# Side-chain preferences at an antibody interface with TusA

## The starting interface

The starting design was an antibody Fv set against the sulfurtransferase TusA from Bacillales. All structures described here were computed, and every statement about binding is a prediction drawn from a modelled interface, not a measurement.

Target sequence: MNIDLQLDAKGLACPMPIVRTKKAIDTLEAGQILEVTVTDKGSLADIPAWANASKNTILSQEVNGEEITFTIQKG

Starting design: VH: EVQLVQSGAEVKKPGSSVKVSCKASGGTSDLYAVSWVRQAPGQGLEWMGVILSFRGSTNYAQKFQGRVTITADESTSTAYMELSSLRSEDTAVYYCARNDPDEIGKEYWGQGTLVTVSS VL: NFMLTQPHSVSESPGKTVTISCTRSSGSIGSNFVQWYQQRPGSAPTTVIYENNKRPSGVPDRFSGSIDSSSNSASLTISGLKTEDEADYYCQSYDSSTSTWVFGGGTKLTVL

A model of the two together, with the target as the first chain:
């Protein structure tokens, strides 16, 4: 899978993971892929909800310890 | 460039409710997340809550649980804070605030709305 | 479930340096980032420090922030004080246990 942009949002607290994710994906063209890594547990609910509301697709979500990595395809 | 413009001052009686609006305009007018903070006369800042506008989810400070309702309307780029069962200690200036989507650490604050609760 | 305690007031002469403390009552100050806000009379607050020690654009480099684990506190340091720095200053940090934000009680800085 080709990642077009990587975003490190570790250590950020609500609402910053979402703010940063939206900013990053708005720089992409439809079909391009953003990888985002967070440590805020609220992001497990917030990022998928944001993606659904903004018509972007969560391709994968992986939890490794306190780190959560999402891959998101720009709609 | 982004401006947050709040509704005007209000005088309310104890036991009533107030709903303050906060409209984003200019620059990037998306709401994203809007926080509400109040400040009683001569007192410090008090965080009330936040809404994530895209899912309508909220977190409120424990002190305001059950009395505060924060909502957002993305179509008009407007957030609202409603505080019910007003008492004299709710007299304060109420601010909305939003993070700058382009510059980390920068925030936009509304001009503040004075709510006076008196009999 | 913590409080942030600041001195009620500080004063210092123009050109000098002042430090405003922000002590966390429980849990580690280092657990979450600290922000600092400046509020001039009649105005909304503005951010002068975020993520412990970073400045937003437009904030002079004479504003700096630091963390001290041993005293469980954050500090805002303003060097080369100017009369326009006279304001109230608030620290803020995140309570991850409740997903809420906490402000310190505020400090009135007088420049005389």
């Amino acid at each position: 899978m080709n990642i077009d942009l990587q975003l490190d949002a570790k250590g950020l607290a609500c609402p910053m993971p979402i703010v940063r994710t939206k900013k990053a994906i708005d720089t992409l063209e439809a079909g391009q892929i953003l990888e985002v890594t967070v440590t805020d547990k609220g992001s497990l609910a917030d990022i998928p909800a944001w993606a659904n509301a903004s018509k972007n697709t969560i391709l994968s979500q992986e939890v490794n310890g306190e780190e959560i990595t999402f891959t998101i395809q720009k709609g | 460039e982004v401006q947050l413009v709040q509704s005007g001052a209000e005088v309310k009686k104890p036991g009533s409710s107030v709903k303050v609006s906060c409209k984003a305009s200019g620059g990037t007018s998306d709401l994203y997340a809007v926080s509400w903070v109040r400040q009683a006369p001569g007192q410090g800042l008090e965080w009330m809550g936040v809404i994530l506008s895209f899912r309508g989810s909220t977190n409120y400070a424990q002190k305001f649980q059950g009395r505060v309702t924060i909502t957002a309307d993305e179509s008009t780029s407007t957030a609202y804070m409603e505080l019910s069962s007003l008492r004299s200690e709710d007299t304060a200036v109420y601010y909305c605030a939003r993070n700058d989507p382009d510059e980390i650490g920068k925030e936009y604050w509304g001009q503040g709305t004075l709510v006076t609760v008196s009999s | 479930n913590f409080m942030l305690t600041q001195p009620h007031s500080v004063s210092e002469s123009p050109g000098k340096t002042v430090t405003i403390s922000c002590t966390r009552s429980s849990g580690s100050i280092g657990s979450n980032f600290v922000q600092w806000y400046q509020q001039r009379p009649g105005s909304a607050p503005t951010t002068v420090i975020y993520e412990n020690n970073k400045r937003p654009s437009g904030v002079p480099d004479r504003f700096s922030g630091s963390i001290d684990s041993s005293s469980n506190s954050a500090s805002l340091t303003i060097s080369g004080l100017k009369t326009e720095d006279e304001a109230d200053y608030y620290c803020q940090s995140y309570d991850s246990s409740t997903s809420t934000w906490v402000f310190g009680g505020g400090t009135k800085l007088t420049v005389l």

Antibody residues carry the prefix VH or VL and are numbered sequentially along each chain; residues without a prefix belong to TusA.

The Fv gathered around a target loop, with VL Tyr94 and VL Trp101 against Ala13, and VH Ala33 and VH Leu52 against Pro15. On the neighbouring helices, VH Phe54 lay among Ile18, Asp46, Ala49 and Trp50, while VH Arg55 formed a salt bridge with Asp46. CDR-H3 reached Met16, Arg20 and Lys23. Each candidate was made from the running best and compared with it.

## Around Cys14 and Pro15

The first candidate was VH p.Leu52Asn/VH p.Asn99Asp/VL p.Trp101Tyr. The leucine had touched Cys14, Pro15 and Asp46, and the asparagine Met16, while the tryptophan had covered Ala13 and hydrogen-bonded to the Cys14 backbone. The model expected binding to fall. It gave no reliable pose, though placing more polar groups against nonpolar residues may have been costly.

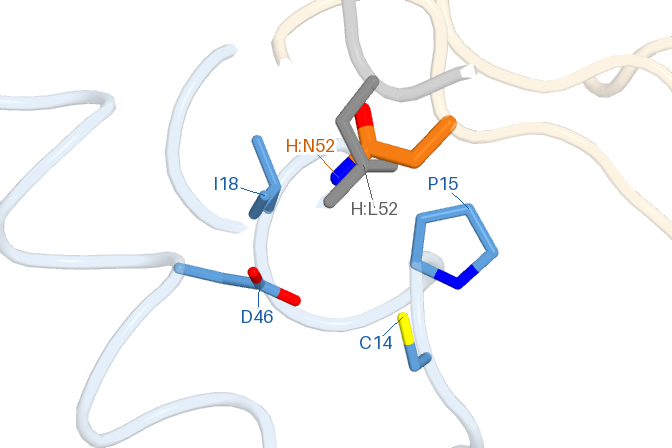
VH p.Leu52Asn beside Cys14, Pro15, Ile18 and Asp46, with the old side chain gray, the new one orange and target residues blue. These views use one predicted model apiece and draw its polar contacts as dashes; the description keeps to bonds found in a majority of the models.

In VH p.Ala33Tyr/VL p.Glu51Trp/VL p.Trp101Met, the original residues had respectively met Pro15, grazed Leu12 and engaged Ala13 and Cys14. Predicted binding went down sharply. The complex could not be placed with confidence; crowding by the new aromatic rings was possible, but no single mutation could be blamed.

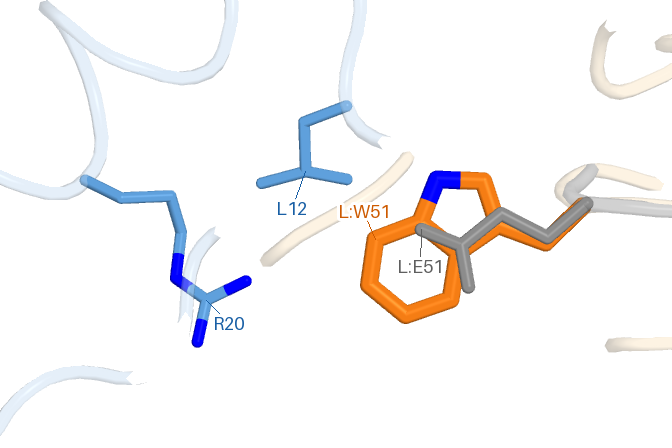
VL p.Glu51Trp near Leu12 and Arg20, with the variant laid onto the earlier pose.

VH p.Ala33Lys changed only the alanine resting on Pro15. It seemed to diminish modelled affinity greatly. The pose was again uncertain, but together with the preceding tyrosine, the result suggested a space suited to a methyl group and too tight for a large side chain.

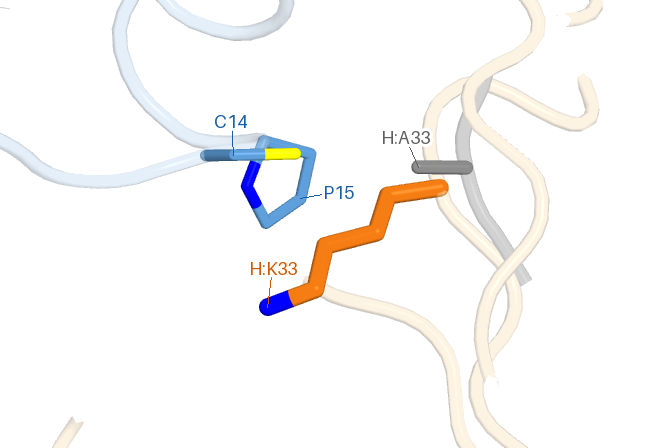
VH p.Ala33Lys near Cys14 and Pro15, superimposed on the earlier pose.

VH p.Leu52Tyr/VL p.Thr98Ser/VL p.Trp101Tyr altered the leucine and tryptophan flanking Cys14, plus a threonine with no stable contact. Against the running best, it roughly tied on predicted affinity. VH Tyr52 still covered Cys14 and Pro15, and VL Tyr101 kept Ala13 without the backbone hydrogen bond. A new hydrogen bond from VL Tyr94 to Asp40 may have offset the losses.

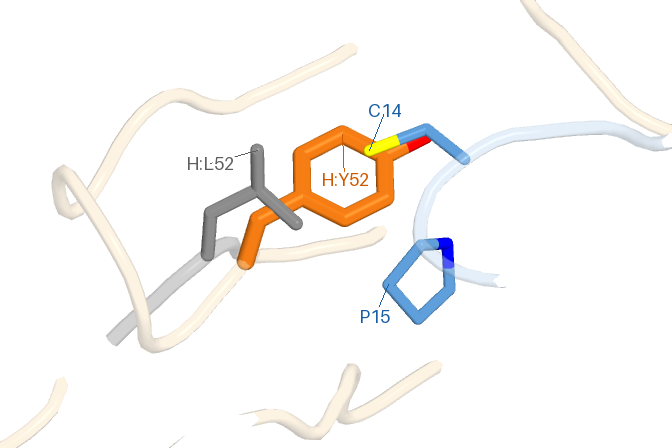
VH p.Leu52Tyr at Cys14 and Pro15, with the old binder laid onto the new pose.

VH p.Leu52Tyr/VH p.Glu107Met/VL p.Ser99Arg combined the same leucine replacement with mutations at two positions lacking persistent contacts. The Fv was predicted to bind about as well as before, so the start remained the running best. VL Arg99 formed salt bridges with Asp40 and Asp46, but VH Tyr52 did not reach Asp46 and VL Trp101 left Ala13. Gains and losses may have cancelled.

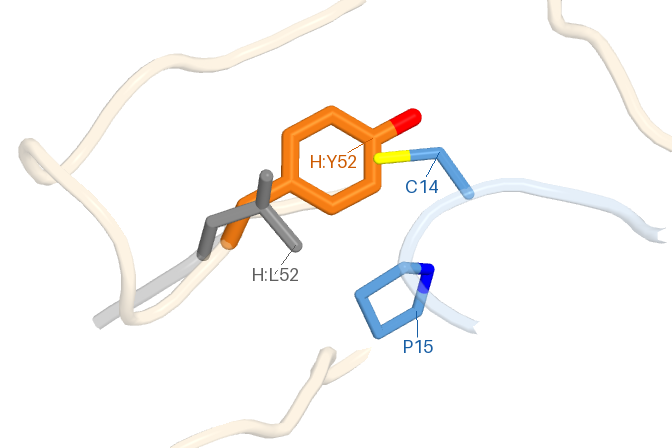
VH p.Leu52Tyr beside Cys14 and Pro15, with the old binder superimposed on this candidate's pose.

## The light chain at Ala13 and Asp40

VL p.Lys54Glu/VL p.Ser99Arg replaced two residues that had no lasting hold on TusA. The model expected binding to rise, and this candidate became the running best. VL Arg99 paired with Asp40 and lay against Gly42, while VL Tyr94 also bonded to Asp40. VH Leu31 met Ile18 and took over the Lys22 contact from VH Tyr32. Since VL Glu54 stayed unengaged, matching arginine to an acidic patch was the likelier, though unisolated, cause.

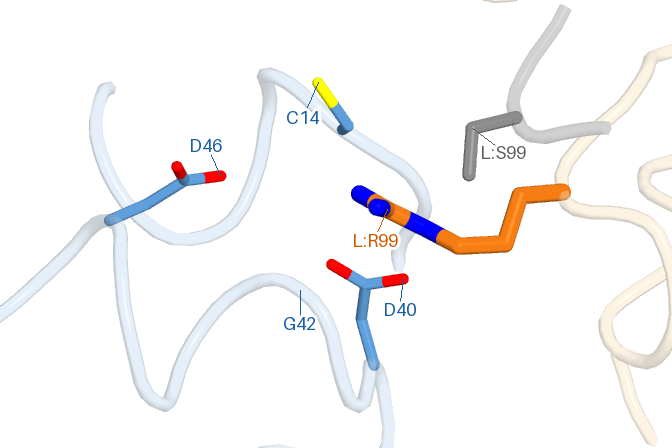
VL p.Ser99Arg among Cys14, Asp40, Gly42 and Asp46.

Of the residues changed by VH p.Ser53Leu/VL p.Phe33Pro/VL p.Glu54Asn, only the phenylalanine had touched the target, at Gly11 and Leu12. Computed binding went up, and all three mutations were carried forward. VL Pro33 settled on Ala13, VL Tyr94 bonded to the Cys14 backbone, and VL Arg99 reached Cys14. The compact proline may have let the target loop sit closer, although indirect effects of the other two mutations could not be excluded.

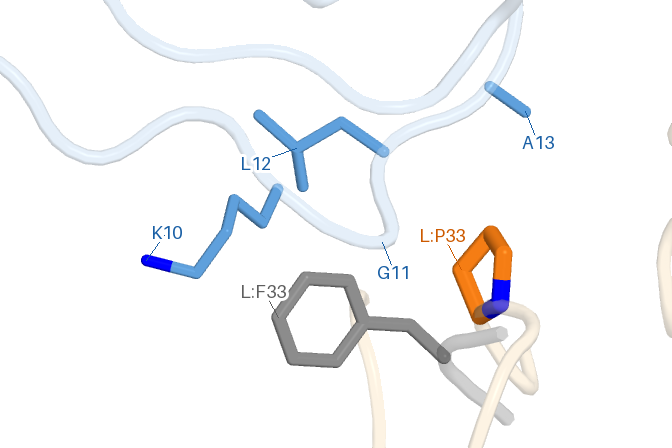
VL p.Phe33Pro alongside Gly11, Leu12 and Ala13.

VH p.Asn99His/VL p.Arg99Tyr exchanged an asparagine that now brushed Pro15 and Val19, and the arginine, which touched Cys14 and Gly42 and bridged Asp40 and Asp46. The variant lost to the running best on predicted affinity. The histidine contacted Pro15, Met16 and Val19, and the tyrosine lay against Asp40 and Lys41, but this packing apparently could not repay the missing salt bridges.

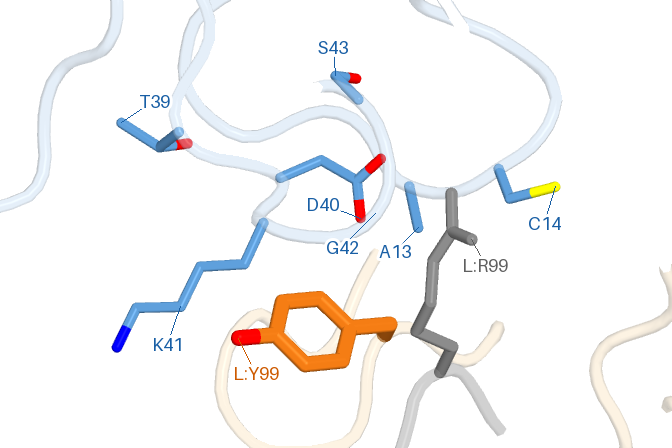
VL p.Arg99Tyr near Cys14, Asp40, Lys41 and Gly42.

VL p.Arg99Thr changed that aspartate-bridging arginine alone. With threonine in place, the Fv was predicted to bind less well. The short, neutral side chain only skimmed Asp40 and Gly42, which supported a role for the arginine's reach and charge.

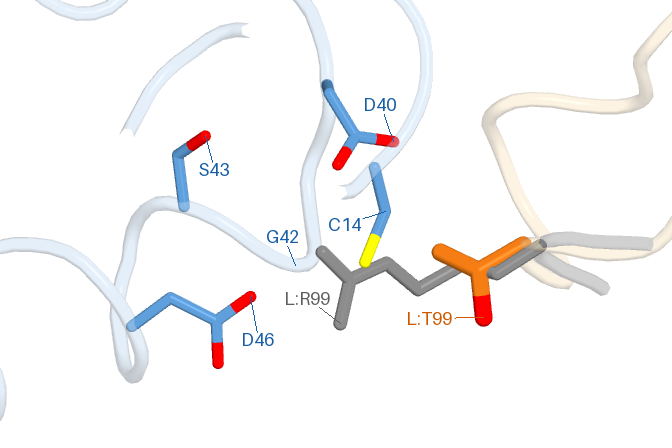
VL p.Arg99Thr with Asp40, Gly42 and Asp46.

## The helical face and adjoining loops

In VH p.Phe54Tyr/VH p.Ile104Val/VL p.Tyr50Asp, the phenylalanine had contacted Ile18, Asp46, Ala49 and Trp50. The isoleucine had spanned Met16, Arg20 and Lys23, and the framework tyrosine had grazed Arg20. The model expected weaker binding. VH Tyr54 traded Asp46 and Ala49 for Ala53, VH Val104 kept only Arg20, and VL Asp50 made no stable contact. Thinner nonpolar coverage of the helices was a plausible cause.

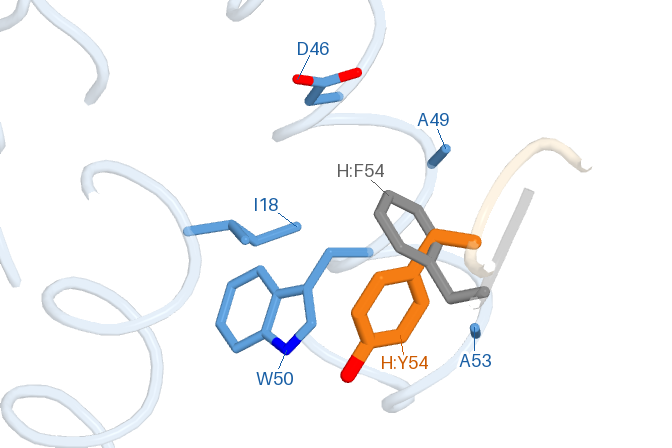
VH p.Phe54Tyr among Ile18, Asp46, Ala49, Trp50 and Ala53.

VH p.Leu31Ile/VL p.Pro33His/VL p.Trp101Tyr replaced a leucine touching Lys22 and two residues resting on Ala13. Predicted binding went down. The histidine met Gly11 and Leu12, bonding backbone to backbone with Gly11, and the tyrosine bonded to the Cys14 backbone. However, VH Ile31 missed Lys22, VL Tyr94 lost its Cys14 hydrogen bond and VL Arg99 left Cys14, so the new contacts may have displaced more useful ones.

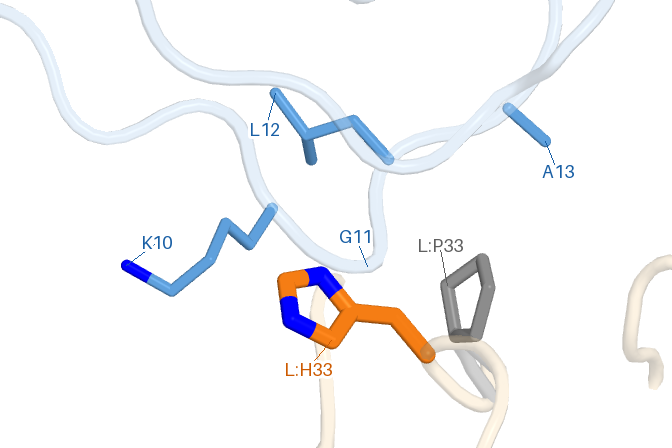
VL p.Pro33His beside Gly11, Leu12 and Ala13.

VL p.Glu51Asp shortened a glutamate that by now lay against Leu12 and formed a salt bridge with Arg20. It appeared to diminish computed affinity severely. Both interactions vanished, the pose shifted, and VH Arg55 lost its salt bridge with Asp46. Because the charge was unchanged, the extra methylene of glutamate was probably needed to reach Arg20.

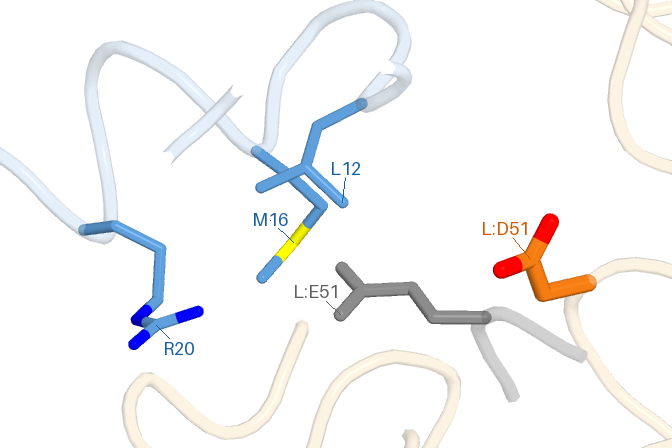
VL p.Glu51Asp near Leu12, Met16 and Arg20.

VH p.Arg55Gly/VL p.Ser31Thr/VL p.Arg99Lys altered a serine that skimmed Gly11 and both arginines facing Asp46, of which VH Arg55 had also touched Ala45 and Ala49. Against the running best, it lost heavily on predicted affinity. The glycine and threonine held no contacts, the lysine retained only Gly42, and VH Phe54 withdrew from Asp46 and Ala49. Leaving the aspartates unpaired probably mattered most; lysine, though positive, formed no salt bridge here.

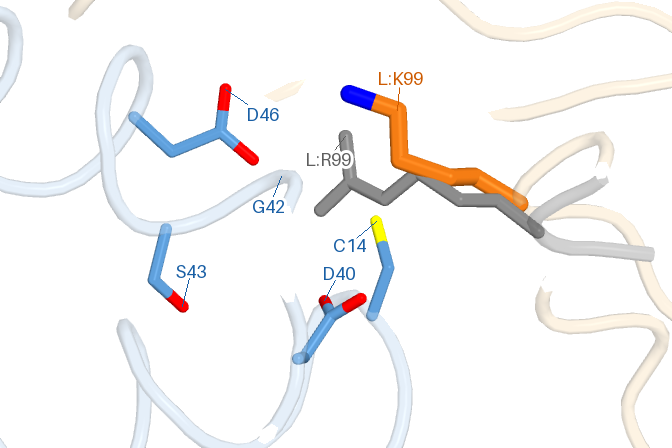
VL p.Arg99Lys with Cys14, Asp40, Gly42 and Asp46.

VH p.Leu31Phe/VH p.Ile104Leu varied the leucine at Lys22 and the isoleucine across Met16, Arg20 and Lys23. In the model, this Fv plausibly bound much the same, and the running best stood. VH Phe31 lost Lys22, while VH Leu104 kept Arg20 and Lys23. The surrendered contacts were perhaps minor, with leucine preserving enough nonpolar bulk.

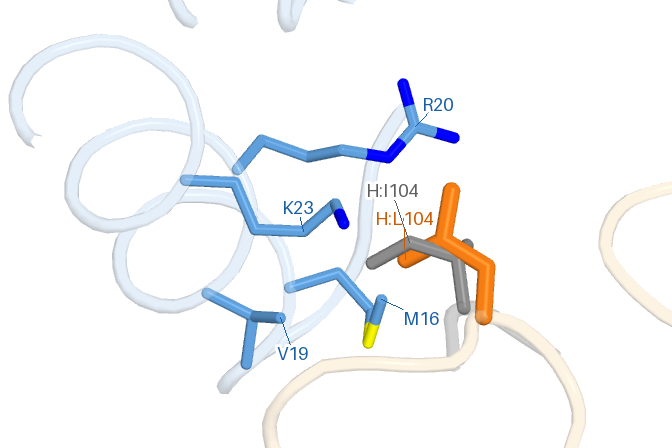
VH p.Ile104Leu beside Met16, Val19, Arg20 and Lys23.

## The surroundings of Asp40 and Lys22

VL p.Arg99Glu reversed the charge of the residue paired with Asp40 and Asp46. The model expected binding to fall. The glutamate hydrogen-bonded to the Gly42 backbone but sat close to Asp40, where repulsion was likely. VL Pro33 also left Ala13, and VL Tyr94 lost its bond to Cys14.

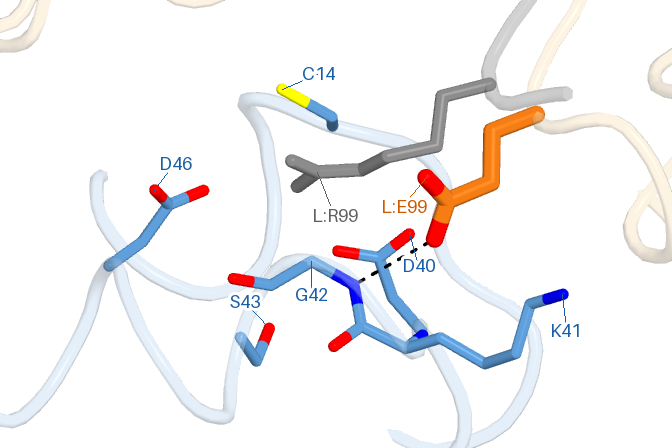
VL p.Arg99Glu near Asp40, Lys41, Gly42 and Asp46.

VH p.Tyr32Leu replaced a tyrosine that had touched Lys22 at the start but no longer held any consistent contact. Predicted binding went up, making this the running best. The leucine nestled against Ile18, Val19 and Lys22, and VH Asp30 gained a salt bridge with Lys22. A branched aliphatic side chain probably fitted this largely nonpolar stretch of helix better than a long phenolic one.

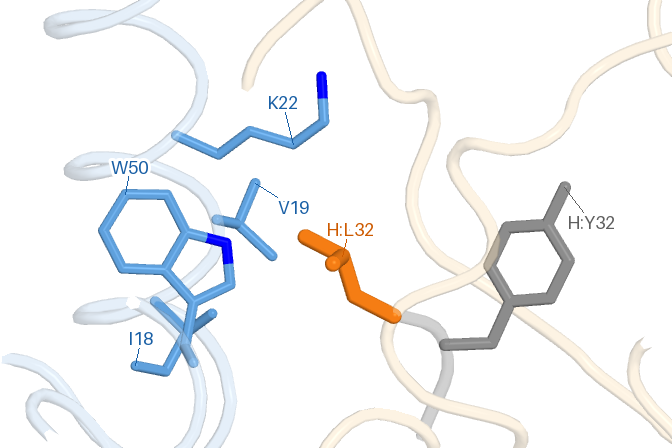
VH p.Tyr32Leu among Ile18, Val19, Lys22 and Trp50.

VL p.Tyr94Ile replaced a tyrosine that contacted Ala13, Cys14 and Asp40 and hydrogen-bonded to both Asp40 and the Cys14 backbone. It seemed to reduce modelled affinity greatly. Isoleucine kept only Ala13, and contacts made by VL Pro33, VL Arg99 and VH Ile104 were lost too. The ring's reach and its hydroxyl probably helped to position the Fv across both target loops.

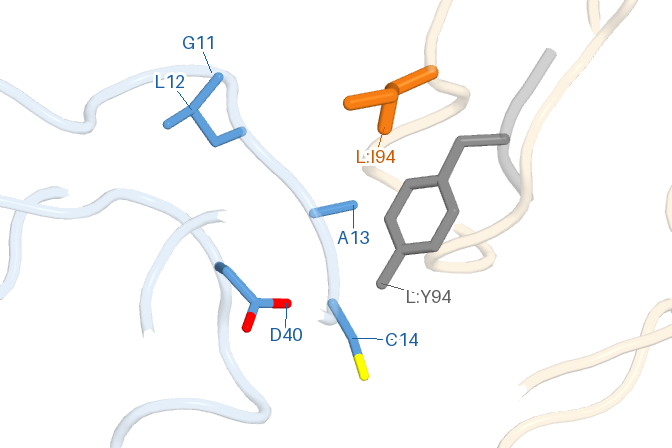
VL p.Tyr94Ile beside Ala13, Cys14 and Asp40.

## The interface as a whole

The best design overall was VH p.Tyr32Leu/VH p.Ser53Leu/VL p.Phe33Pro/VL p.Lys54Asn/VL p.Ser99Arg. Its interface was modelled with confidence, and it was predicted to bind far better than the start.

Final design: VH: EVQLVQSGAEVKKPGSSVKVSCKASGGTSDLLAVSWVRQAPGQGLEWMGVILLFRGSTNYAQKFQGRVTITADESTSTAYMELSSLRSEDTAVYYCARNDPDEIGKEYWGQGTLVTVSS VL: NFMLTQPHSVSESPGKTVTISCTRSSGSIGSNPVQWYQQRPGSAPTTVIYENNNRPSGVPDRFSGSIDSSSNSASLTISGLKTEDEADYYCQSYDSSTRTWVFGGGTKLTVL

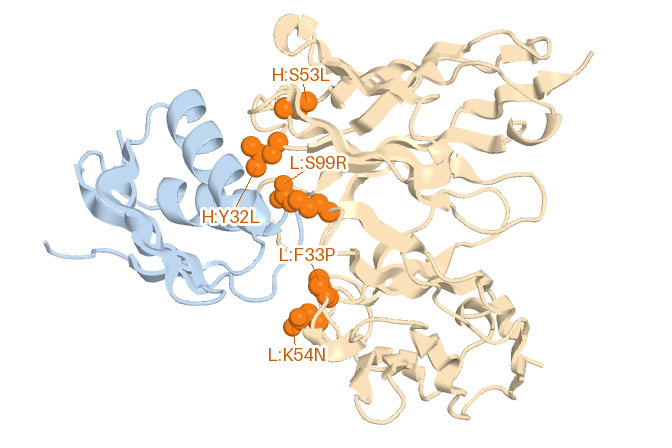
The final complex, with TusA pale blue, the Fv pale orange and side chains that differ from the start as orange spheres.

At the Ala13–Pro15 loop, the predictions favoured a small residue, VH Ala33, and a hydrogen-bonding aromatic, VL Tyr94. VL Pro33, VL Trp101 and VH Leu52 completed that surface, though they were varied only in combinations, where the last two sometimes tolerated tyrosine. On the helices, the preference was for nonpolar side chains: VH Leu32 most clearly, and probably VH Phe54 and VH Ile104.

Around this core, the predictions favoured complementary charges with enough reach: VL Arg99 and VH Arg55 at the Asp40 and Asp46 patch, VL Glu51 at Arg20 and, on contact evidence alone, VH Asp30 at Lys22. They argued against enlarging VH Ala33, shortening VL Glu51, making VL Tyr94 aliphatic, or replacing VL Arg99 with a neutral or acidic residue.